Student: The target is an ASCH domain-containing protein from Bacillales: MEHSMGLYEAPFNSMKARHKTVEVRLNDPKRRKIDIGDTIRFTKLPEDGETLTVEVTALRTYPTFKDMYRDIPAKDMDADNRTIEAMVESTYEIYTQQQEIEWGTLAIEIRLLK

The starting nanobody, numbered sequentially along its chain, is: QVQLVESGGGLVQAGGSLRLSCAASGSIDSLLMMGWYRQAPGKERELVAAILLDLNRTYYADSVKGRFTISRDNAKNTVYLQMNSLKPEDTAVYYCAALHEPTNEYYWGQGTQVTVSS

Tutor: Every structure and outcome here is computed, not measured.

Student: Would Leu55 to Trp with Arg57 to Phe disrupt binding?

Tutor: Yes, predicted binding is badly disrupted. In the binder's CDR2, Leu55 nestles against the target's Gly6, Leu7, Tyr8 and Leu45, while Arg57 rests on target Ile94. The variant has no reliable binding arrangement. The rings may be too bulky, though neither edit can be singled out.

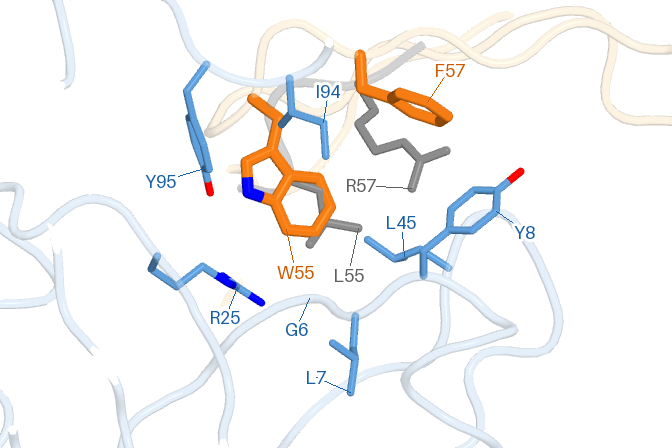
Leu55 to Trp and Arg57 to Phe on the earlier pose near target Tyr8 and Ile94, with old side chains gray, new ones orange and target residues blue. These views use one predicted model apiece and draw its polar contacts as dashes; the text follows the consensus of the predictions, so the two can differ.

Student: How would you describe the impact of Leu52 to Trp with Glu101 to Asp?

Tutor: Strongly negative, most likely, with no dependable modelled complex. Leu52 in CDR2 lies against target Tyr8, Leu45 and Pro46. Glu101 in CDR3 forms a salt bridge with target Lys30, and its backbone hydrogen-bonds to target Ser4 and Arg41. Trp may crowd its site, or the shorter Asp may reach Lys30 poorly.

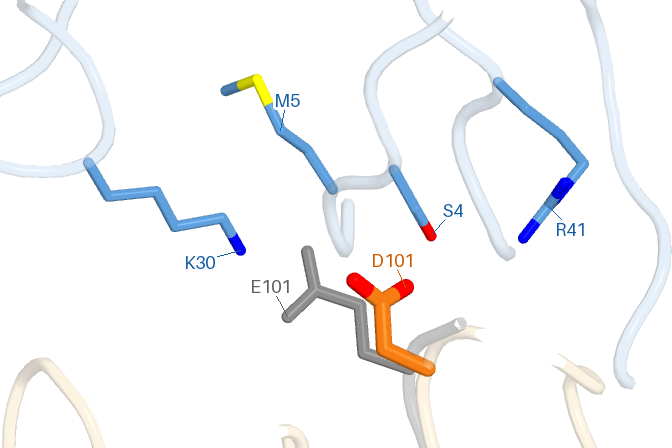
Glu101 to Asp on the earlier pose, near target Ser4, Lys30 and Arg41.

Student: Can I order Asp54 to Arg with Glu101 to Phe without worrying about losing binding?

Tutor: No, predicted binding drops sharply, and placement becomes uncertain. Asp54 in CDR2 forms salt bridges with target Arg25, Lys30 and Arg31 and hydrogen-bonds to the target's Gly6 backbone. Arg would probably be repelled there, and Phe cannot replace Glu101's charge.

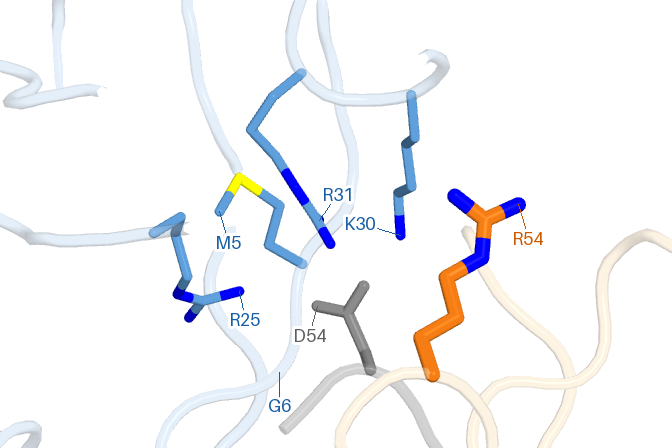
Asp54 to Arg on the earlier pose, near target Arg25, Lys30 and Arg31.

Student: Should Met33 to Gln be avoided?

Tutor: Not necessarily; it is predicted to be neutral. Gln keeps this CDR1 position against target Pro46 and adds a hydrogen bond to its backbone, but binder Leu55 loses touch with target Leu45. These may cancel out. The starting design remains our template.

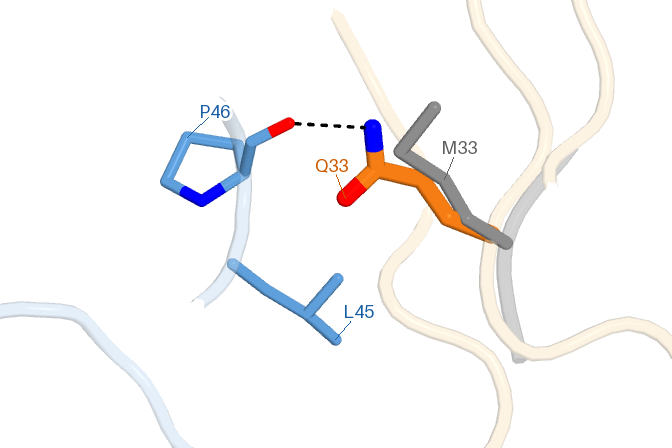
Met33 to Gln beside target Leu45 and Pro46.

Student: Would you expect Asp54 to Gln with Arg57 to Tyr to loosen the binder's hold?

Tutor: Yes, the predicted hold loosens greatly, leaving no trustworthy complex. Gln can hydrogen-bond but lacks the charge that suits the target's basic cluster. Tyr replacing Arg beside target Ile94 may also contribute.

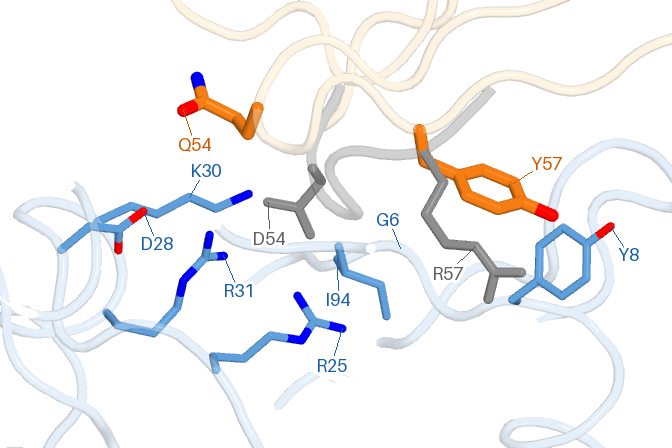
Asp54 to Gln and Arg57 to Tyr on the earlier pose, near target Arg25, Arg31 and Ile94.

Student: Would Tyr59 to Lys with Asn104 to Gln make the binder better?

Tutor: Probably not; it looks far worse, with no settled pose predicted. Tyr59 in CDR2 leans on target Pro46, and Asn104 in CDR3 hydrogen-bonds to target Thr43. Lys gives up a flat ring well suited to proline, while Gln's extra length may misplace the amide.

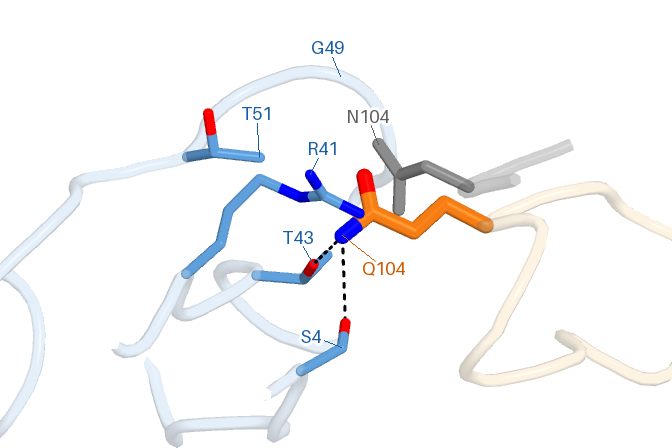
Asn104 to Gln near target Arg41 and Thr43.

Student: Would Leu52 to Phe, Asp54 to Ala and Leu55 to Ile disrupt binding?

Tutor: Yes, severely in the prediction, which cannot place the binder reliably. Ala cannot make Asp54's salt bridges, and the other edits reshape the hydrophobic surface facing target Tyr8 and Leu45. Any of them could matter.

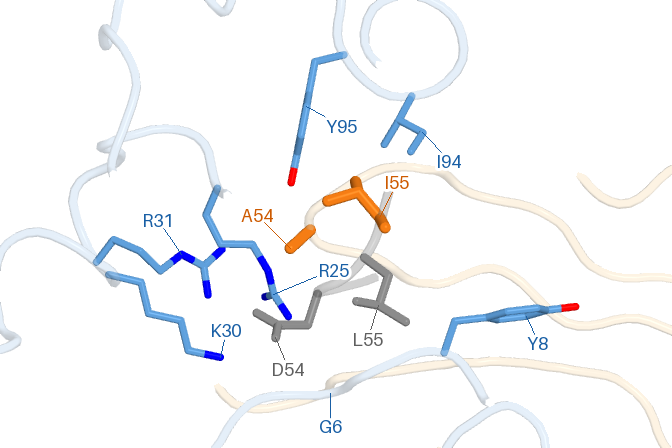
Leu55 to Ile and Asp54 to Ala on the earlier pose, near target Gly6, Tyr8 and Arg25.

Student: What is the impact of Leu55 to Phe with Tyr106 to Phe?

Tutor: Very negative, most likely; the modelled complex is unreliable. Tyr106 in CDR3 only grazes target Pro46, so I suspect Leu55 more. Its site along target Gly6 to Tyr8 may favor leucine's shape, although no edit there comes alone.

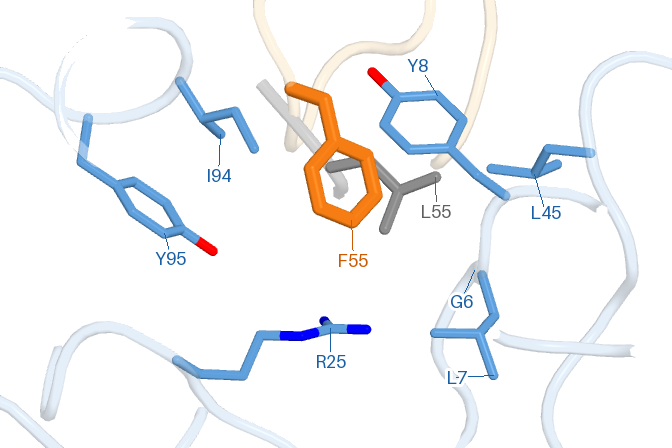
Leu55 to Phe near target Gly6, Leu7, Tyr8 and Leu45.

Student: Can I order Leu52 to Ile with Glu101 to Tyr without risking binding?

Tutor: No, binding is expected to fall steeply, with no clear pose. Ile branches closer to the backbone than Leu, which could upset the fit against target Tyr8 and Pro46. Tyr removes the charge facing target Lys30.

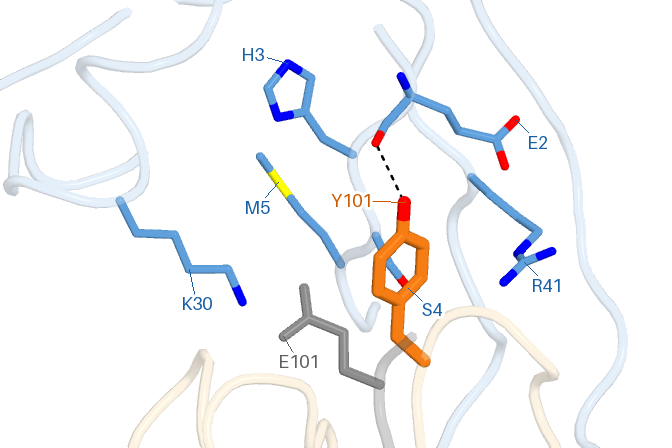
Glu101 to Tyr near target Ser4, Lys30 and Arg41.

Student: Should Arg57 to Ser with Pro102 to Thr be avoided?

Tutor: No, the pair boosts predicted binding. Ser57 trades contact with target Ile94 for a hydrogen bond to target Tyr8, while Thr102 in CDR3, like Pro, only brushes target Arg41. Binder Asp54 gains contact with target Met5 and a backbone hydrogen bond to target Arg25. Binder Tyr106 now bonds to the target's Pro46 backbone, though binder Leu52 leaves target Leu45.

A smaller, uncharged residue at 57 may help CDR2 settle, but the credit cannot be divided. Both edits enter the template.

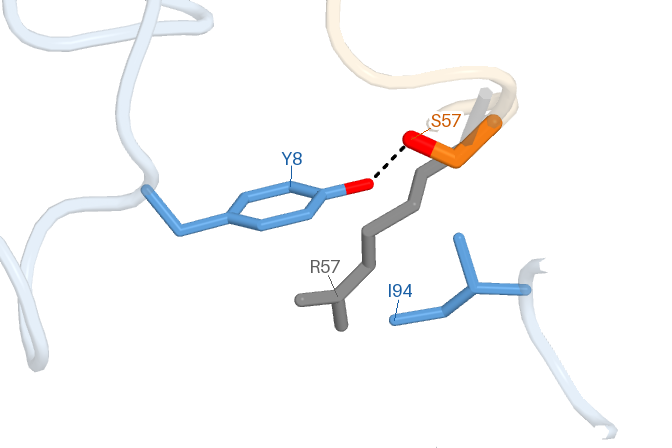
Arg57 to Ser beside target Tyr8 and Ile94.

Student: Would you expect Met34 to Ile to loosen the hold?

Tutor: No, it tightens the predicted hold. The contacts don't explain why: neither residue at this CDR1 position consistently touches the target, and binder Tyr106 loses its new hydrogen bond. Ile may support the loop from within. It joins the template.

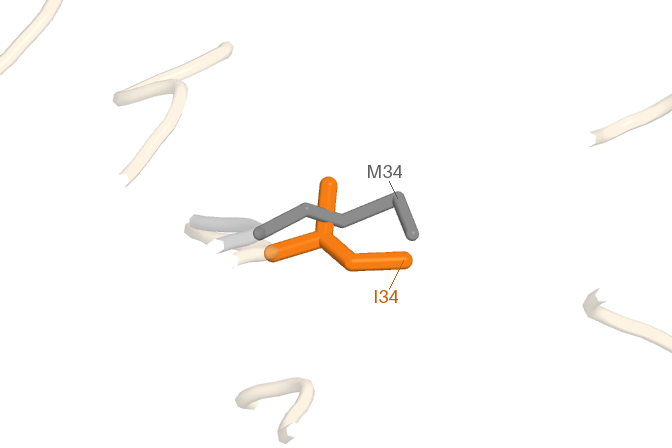
Met34 to Ile, with no target residue close enough to draw.

Student: Would Leu32 to Ile with Glu101 to Phe make the binder better?

Tutor: Probably not; predicted binding is much worse, and the pose is uncertain. Leu32 in CDR1 sits against target Met5, where Ile may fit differently. Phe again removes the acid that pairs with target Lys30.

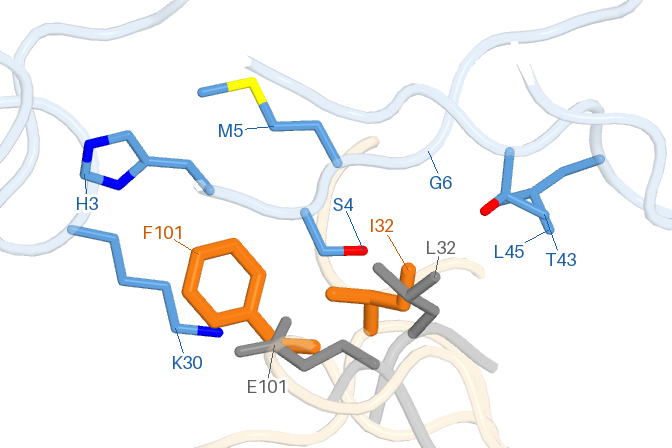
Glu101 to Phe and Leu32 to Ile near target Met5 and Lys30.

Student: Would Met33 to Trp, Thr58 to Tyr and Tyr59 to Ile disrupt binding?

Tutor: Yes, predicted binding suffers greatly. Trp33 meets target Leu45 instead of Pro46, Ile59 touches target Tyr8 as well as Pro46, and position 58 still just skims Tyr8. Binder Leu52 loses target Pro46, and framework Leu47 loses target Glu47. Binder Asp54's backbone bond shifts from target Arg25 to Arg31, and binder Leu99 gains contact with target Thr43. The new contacts may not make up for a disturbed fit around Pro46.

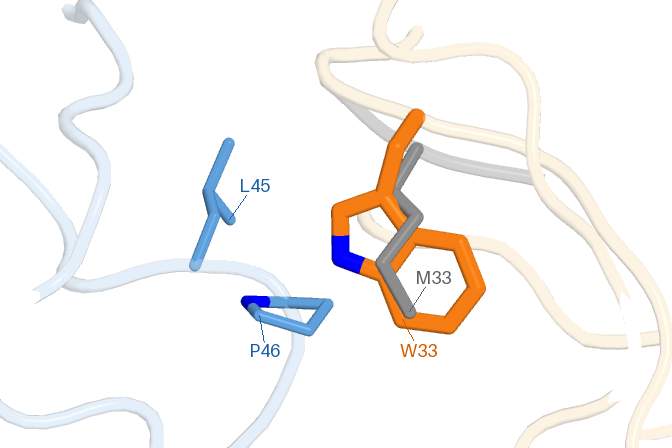
Met33 to Trp beside target Leu45 and Pro46.

Student: How would you describe the impact of Glu101 to Tyr alone?

Tutor: Strongly negative, most likely. Tyr keeps the modelled backbone hydrogen bonds to target Ser4 and Arg41 and still lies against Ser4, but the salt bridge to target Lys30 is gone. That suggests the charge matters, and it may help explain the earlier candidates with a ring here.

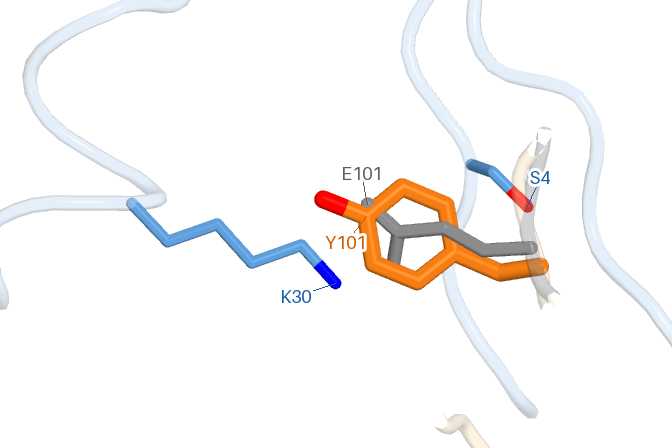
Glu101 to Tyr beside target Ser4 and Lys30.

Student: Can I order Asp54 to Gly, Glu101 to Tyr and Tyr106 to Ile without losing binding?

Tutor: No, predicted binding falls heavily, with no credible pose. Tyr106 is peripheral, but the other edits strip the acidic partners from target Arg25, Lys30 and Arg31. Tyr101 is already costly alone, so the others' shares are unclear.

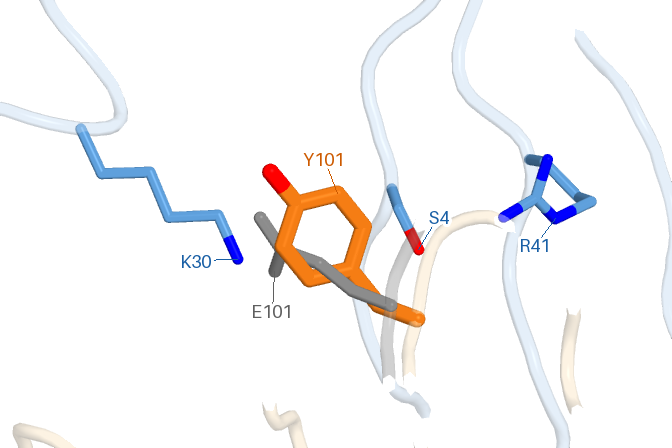
Glu101 to Tyr on the earlier pose, near target Ser4, Lys30 and Arg41.

Student: Should Thr102 to Lys, Asn104 to Leu and Tyr106 to Trp be avoided?

Tutor: No, together they improve predicted binding. Where Thr102 only brushed target Arg41, Lys102 hydrogen-bonds to it through the binder's backbone. Leu104 gives up the hydrogen bond to target Thr43 and lies against Arg41, whose long carbon stem can suit a hydrophobic neighbor. Trp106 has no lasting target contact. A closer fit around Arg41 may explain the gain, though no edit is isolated. All three enter the template.

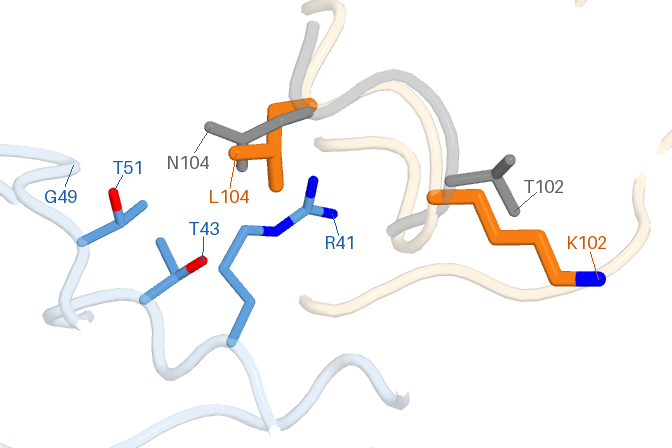
Asn104 to Leu and Thr102 to Lys near target Arg41 and Thr43.

Student: Would you expect Asp54 to Pro to loosen the hold?

Tutor: Yes, the predicted hold weakens drastically, leaving no convincing complex. Pro cannot form salt bridges with target Arg25, Lys30 and Arg31, and it constrains the loop's backbone. Either could matter, but lost negative charge is common to every replacement here.

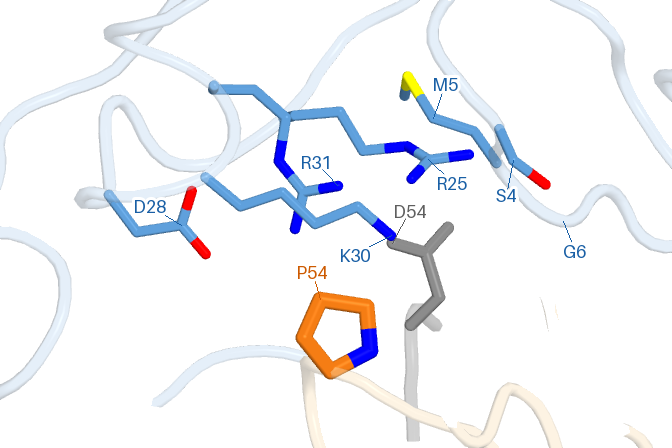
Asp54 to Pro on the earlier pose, near target Arg25, Lys30 and Arg31.

Student: Would Leu32 to Gln, Leu99 to Phe and Leu104 to Lys make the binder better?

Tutor: Probably not; it looks far worse, with no reliable predicted pose. Gln makes Leu32's contact with target Met5 and Thr43 more polar. Phe adds bulk where Leu99 in CDR3 lightly meets target Thr43 and Leu45, and Lys puts a positive charge beside target Arg41. Each might contribute.

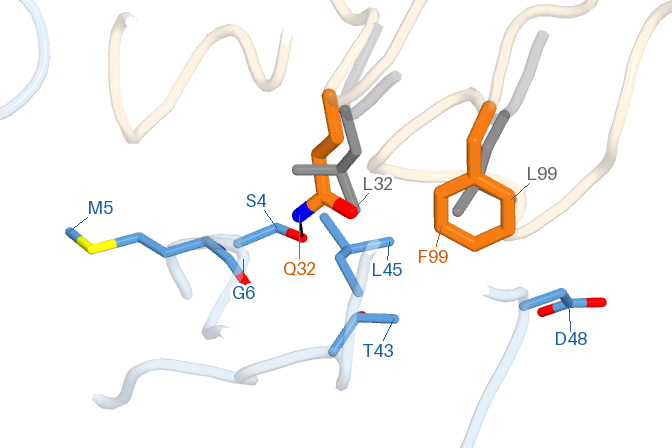
Leu32 to Gln and Leu99 to Phe near target Met5, Thr43 and Leu45.

Student: Which design is best overall?

Tutor: The template carrying Met34 to Ile, Arg57 to Ser, Pro102 to Lys (by way of Thr), Asn104 to Leu and Tyr106 to Trp. It is predicted to bind far better than the start, with a confidently modelled interface: QVQLVESGGGLVQAGGSLRLSCAASGSIDSLLMIGWYRQAPGKERELVAAILLDLNSTYYADSVKGRFTISRDNAKNTVYLQMNSLKPEDTAVYYCAALHEKTLEWYWGQGTQVTVSS

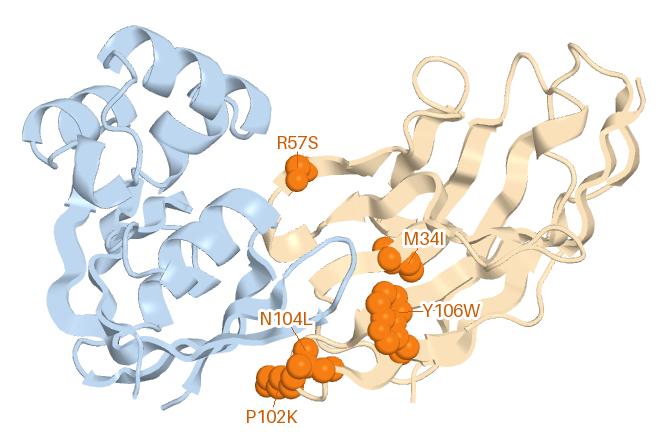
The final complex, with the target pale blue, the binder pale orange and side chains that differ from the start as orange spheres.

Student: What does this target want from a binder?

Tutor: The predictions favor acids facing its basic patch: binder Asp54 against target Arg25, Lys30 and Arg31, and binder Glu101 against Lys30. Single edits support both positions.

They also favor keeping the hydrophobic fit, though that evidence comes from combined edits. Binder Leu55 lies along target Gly6 to Tyr8 and Leu45, binder Leu32 meets target Met5 and Thr43, and binder Met33, Leu47, Leu52 and Tyr59 surround target Pro46. Gln is tolerated at 33.

The best model adds polar contacts from binder Ser57 to target Tyr8 and from binder Asn56 to target Ile94 and Gln99. The binder's Lys102 backbone and Leu104 engage target Arg41, and Ile34 helps without steady contact.

The predictions argue against removing either acid and, less certainly, against bulky rings at binder positions 33, 52, 55 and 57.